Mutation trials on a minibinder against a deazaflavin-dependent oxidoreductase

The target was a nitroreductase family deazaflavin-dependent oxidoreductase from Actinomycetota, possibly a single domain of it.

Target sequence: MSIDRSELTRQGFQALNSVVEPTVRSGFANPWPIGGGLVLLETMGRKSGVWRSVPLVSTRVGDTLVVSTVRSNSLWLKNIEAHERVRVWLHGKRRTGTAMIDRGPLNTAVIRLD

Starting binder sequence: MSEEEKREIEEFKKYNEAKYKFFDKYKEFLKEEGKSDDEIDEIAEEMINDFDALFMIIKFATGDIVLAANKMIKIIAEFEKLLEQ

All structures and effects come from computational predictions of the interface, not from measurements.

Trial 1 introduced F29V+M47Y into the binder and was predicted to boost binding. On helix 1, the smaller V29 kept contact with target R5 but left S6. On helix 2, Y47 lay against target F13 as methionine had. Aromatic packing may have outweighed the polar contacts lost with target R52 and N73, though neither mutation was tested alone. This design became the reference, the running best on which further mutations were made.

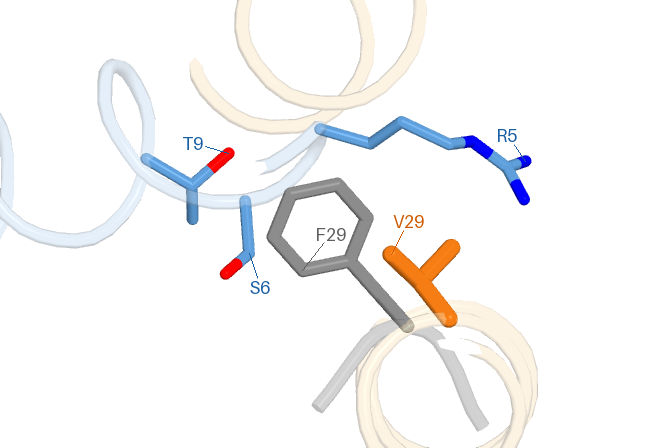
Binder F29V near target R5, S6 and T9, with the old side chain gray, the new one orange and target residues blue. Throughout, dashed lines are the polar contacts of just the one model drawn; some don't hold up in repeat predictions, and the text doesn't count them.

Trial 2, D50E+A61S, was predicted to be harmless but no help, so the reference stayed. On helix 2, E50 preserved the hydrogen bond to target N17, traded L16 for P55 and approached the like-charged E21. Binder position 61 only grazed target F28 with either side chain.

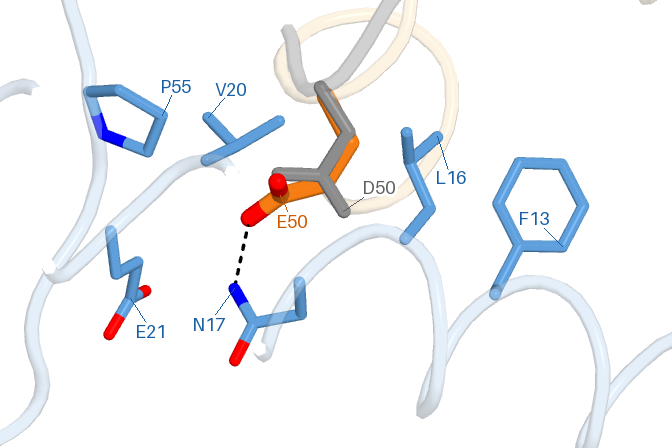
Binder D50E with target L16, N17, E21 and P55.

In trial 3, E32N+E45K was predicted to diminish binding and was dropped. Binder E32 and E45 had formed salt bridges with target R5 and R71 respectively. Both disappeared, as did the hydrogen bonds from E45 to target S74 and W76. K45 also put a positive charge beside R71, suggesting that acids suited these arginines better.

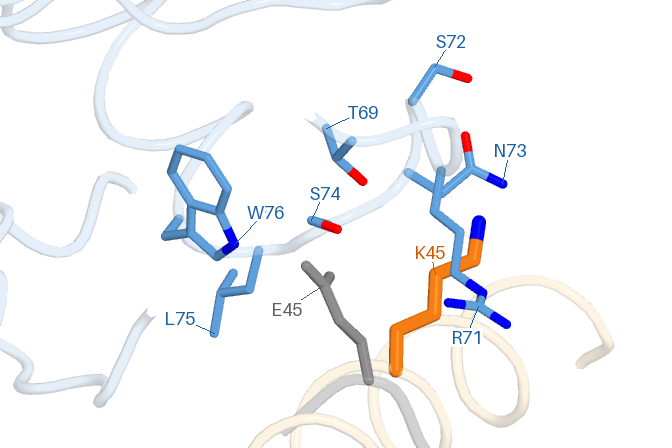
Binder E45K with target R71, N73, S74 and W76.

Trial 4 tested Y47F+D50Q, which was predicted to be harmful. F47 still met target F13, while Q50 touched target N17 without the former hydrogen bond and lost L16. The visible losses were at position 50, but removing the tyrosine hydroxyl could also have mattered.

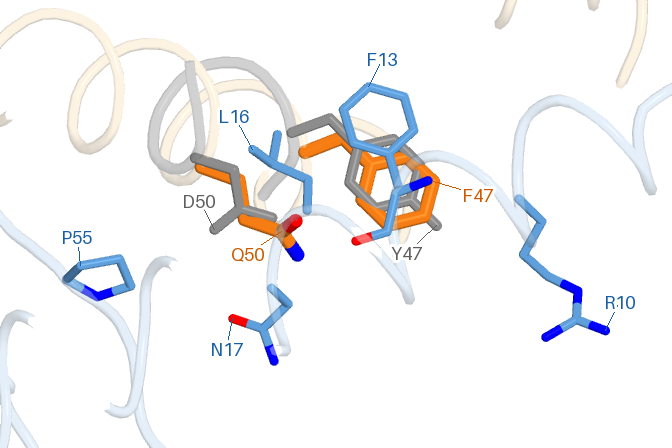
Binder Y47F+D50Q with target F13, L16 and N17.

Trial 5, Y26K+V29P, was predicted to diminish binding sharply. K26 stayed against target T9, but P29 lost target R5, and binder F22, F23 and F51 all came away from target F13. Proline lacks the backbone hydrogen that a helix needs, so distortion of helix 1 was a plausible cause.

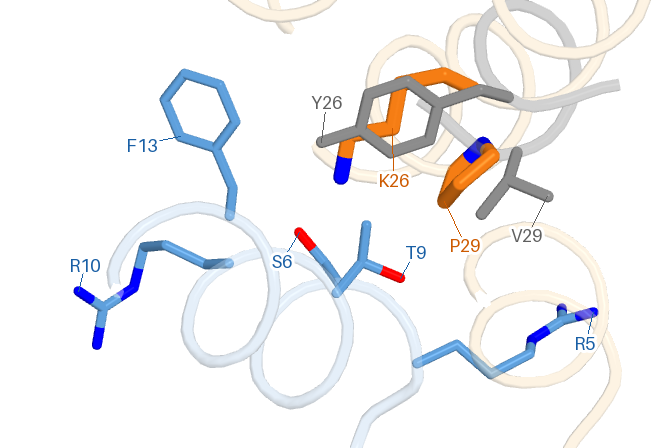
Binder Y26K+V29P with target R5, T9 and F13.

For trial 6, D50Q+L54I, the predicted effect was harmful. On helix 2, I54 retained leucine's contacts with target L16 and V20. Q50 touched target F13 but again lost L16 and the hydrogen bond to N17, which cast further suspicion on glutamine without isolating it.

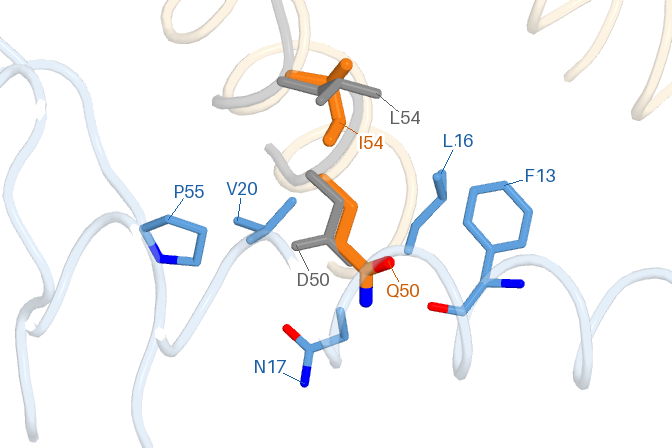
Binder D50Q+L54I with target F13, L16, N17 and V20.

Trial 7 made L54I+I57V and was predicted to be very harmful. Position 54 again kept its partners. Binder I57 had spanned target V20, T23 and F28, whereas valine, a carbon shorter, reached only F28. It probably left this largely hydrophobic patch underfilled.

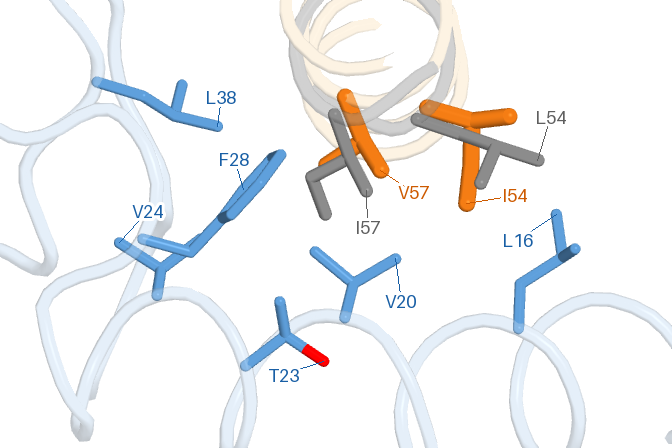
Binder L54I+I57V with target L16, V20, T23 and F28.

In trial 8, E42N+F79T was predicted to diminish binding. On helix 3, the F79 ring had covered target G12, F13 and L16, but threonine met only F13. Glycine leaves room on a helix surface that a large ring can fill. Binder N42 also gave up most of the contact with target L75, so either loss could have contributed.

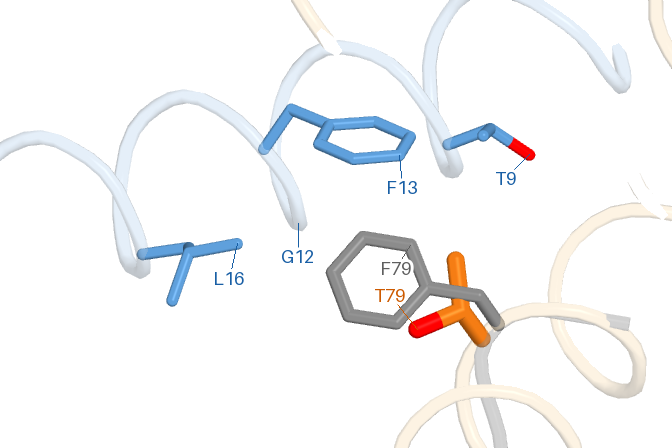
Binder F79T with target G12, F13 and L16.

Trial 9, Y15F+D38E, left predicted binding about the same and was not kept. Binder position 15 had no lasting target contact in either form. The longer E38 reached target K47 to form a salt bridge, but such pairs often add little when exposed to water.

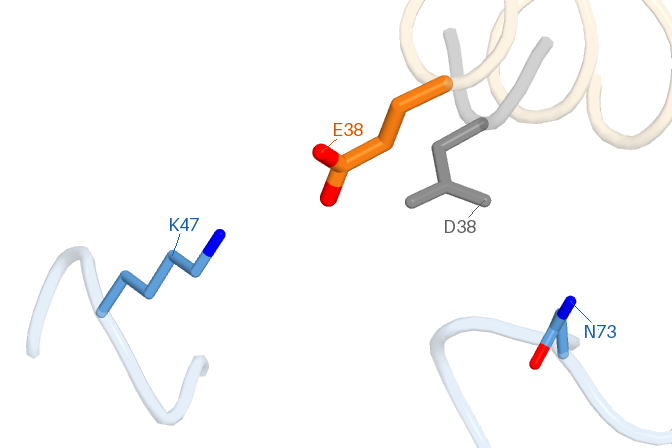
Binder D38E with target K47 and N73.

Trial 10 combined D50M+I57V+A61K+F79Y and was predicted to be harmful. M50 lay along target F13, L16 and N17 without aspartate's hydrogen bond, and V57 again lost target V20 and T23. K61 gained packing against target F28, while Y79 exchanged target L16 for a hydrogen bond to the G12 backbone. The gains apparently did not cover the losses.

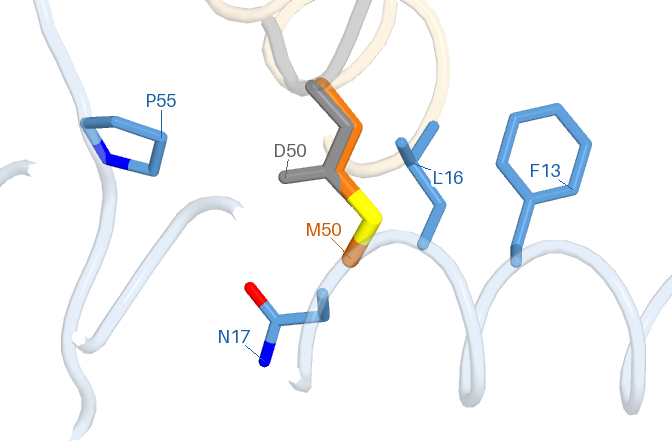
Binder D50M with target F13, L16 and N17.

Trial 11, Y26L+D38E+E42Q+E46D, was predicted to be helpful and became the reference. L26 and Q42 kept their respective contacts with target T9 and L75. E38 formed salt bridges with target R46 and K47, and D46 newly touched target F13. Elsewhere, binder Y47 gained a hydrogen bond to the target T9 backbone and binder D41 regained its bond to N73. Binder F22 and F23 left target F13, and D50 lost its hydrogen bond to N17. The benefit may have come from this broader resettling, and no single mutation could be credited.

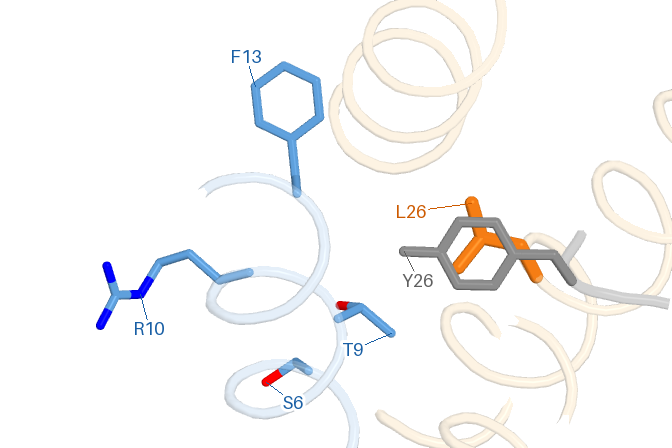
Binder Y26L with target S6, T9, R10 and F13.

In trial 12, E33N+Y47M+N49D+D50M was predicted to diminish binding greatly. Binder Y47 had lain along target T9, G12, F13 and L16 and hydrogen-bonded to the backbone there. Methionine, with no ring or hydroxyl, touched only R10 and F13. N33 hydrogen-bonded to target D4 and S6 but lost the salt bridge to R5, and M50 lost target F13. A new salt bridge from D49 to target R71 evidently could not compensate.

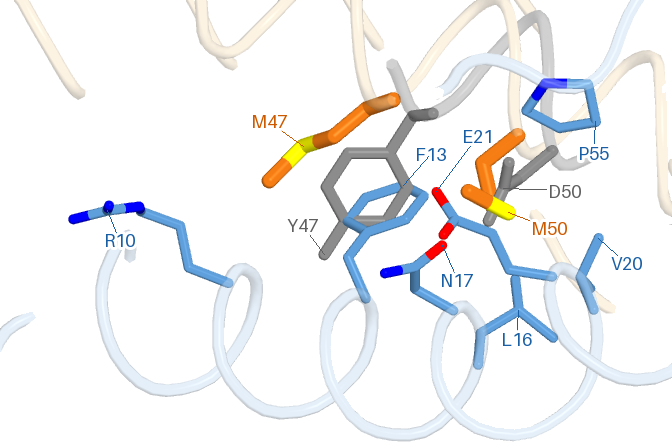
Binder Y47M+D50M with target R10, F13, L16, N17 and V20.

Trial 13, D50R+F79Y, was predicted to be neutral, and the reference was retained. R50 kept aspartate's packing partners, reached target P55 and hydrogen-bonded to target N17 and the S53 backbone. Y79 again swapped target L16 for a bond to the G12 backbone. Position 50 seemed to tolerate charge reversal, although the two mutations might have offset each other.

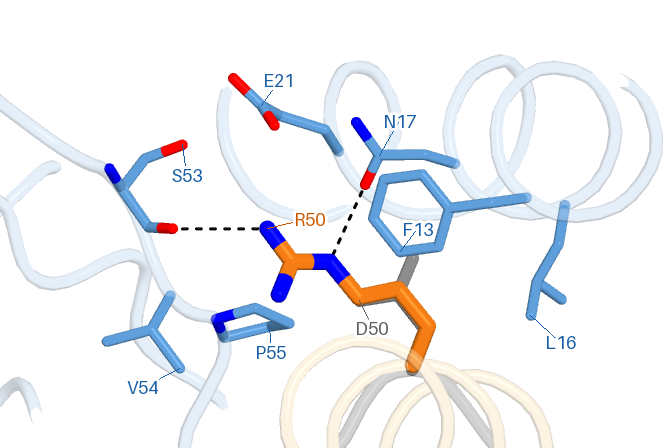
Binder D50R with target F13, N17, S53 and P55.

Trial 14 introduced F51Y+I57V+A61V+L83R, a set predicted to be severely harmful. In the reference, F51 had touched target L16, I57 had covered target V20, T23 and F28, A61 had grazed F28, and L83 had made a backbone hydrogen bond with target R5. The mutant could not be placed reliably on the target, so there were no new contacts to explain the result, though it fitted the earlier trials containing I57V.

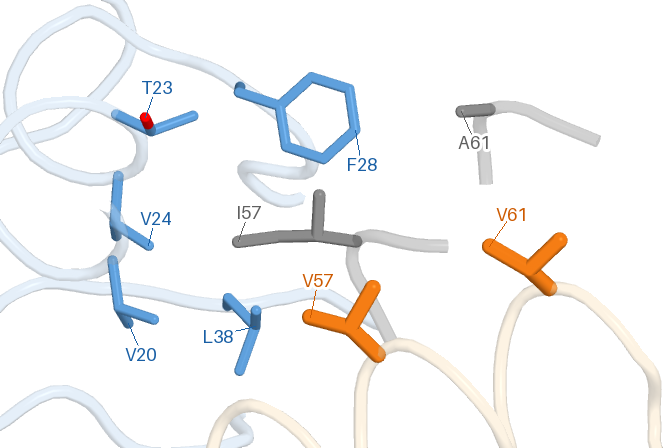
Binder I57V+A61V with target V20, T23 and F28.

In trial 15, I43M+I48D was predicted to boost binding, and both mutations entered the reference. Neither helix 2 isoleucine had made a persistent target contact. M43 now rested against target R10, D48 formed a salt bridge with target R71, and binder E45 gained packing against that same arginine. Recruiting idle positions at no cost to existing contacts probably explained the gain.

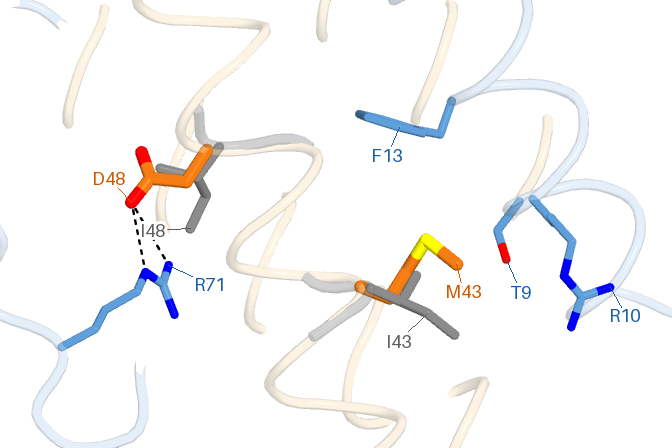
Binder I43M+I48D with target R10 and R71.

Trial 16, D41E+A44V+D50Y+F79Y, was predicted to be harmful. E41 kept the hydrogen bond to target N73, and V44, like alanine, hardly reached target R71. Y50 kept its neighbors and added a hydrogen bond to target E21. Y79 again bonded to the target G12 backbone and lost L16, while binder Y47 came off G12. Crowding by the new tyrosines was possible, but the contacts gave no clear explanation.

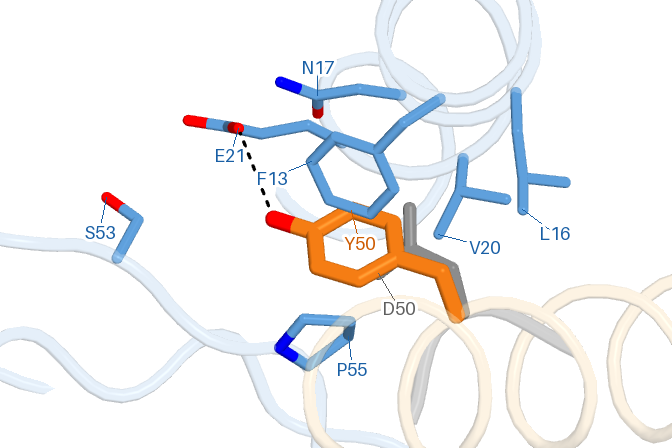
Binder D50Y with target F13, L16, N17, E21 and P55.

The best design was the one from trial 15, carrying Y26L+F29V+D38E+E42Q+I43M+E46D+M47Y+I48D. It was predicted to bind far better than the starting design, with a confidently modelled interface.

Final binder sequence: MSEEEKREIEEFKKYNEAKYKFFDKLKEVLKEEGKSDEEIDQMAEDYDNDFDALFMIIKFATGDIVLAANKMIKIIAEFEKLLEQ

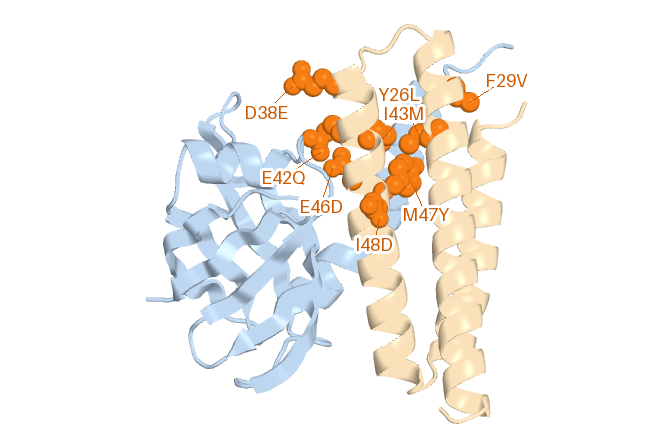
The final complex, with the target pale blue, the binder pale orange and side chains that differ from the start as orange spheres.

The predictions favored a binder that covered the target's hydrophobic surface with large side chains, mostly from helix 2. Tyrosine suited binder position 47, where it combined packing around target F13 with hydrogen bonds to the backbone. Isoleucine at 57 reached across target V20, T23 and F28, and an aromatic ring at 79 covered target G12. Around this core, the favored designs placed acids at binder 32 and 33 near target R5, and at 45 and 48 near target R71 and S74, with methionine at 43 against target R10. At binder position 50, aspartate was retained and glutamate or arginine appeared tolerable, whereas glutamine, methionine and tyrosine occurred only in designs predicted to bind less well.

The predictions also argued against shortening binder I57, replacing F79 with a small polar residue, putting proline in helix 1, removing the Y47 hydroxyl or ring, and placing lysine beside target R71. Because every trial changed several residues together, each of these preferences remained an inference.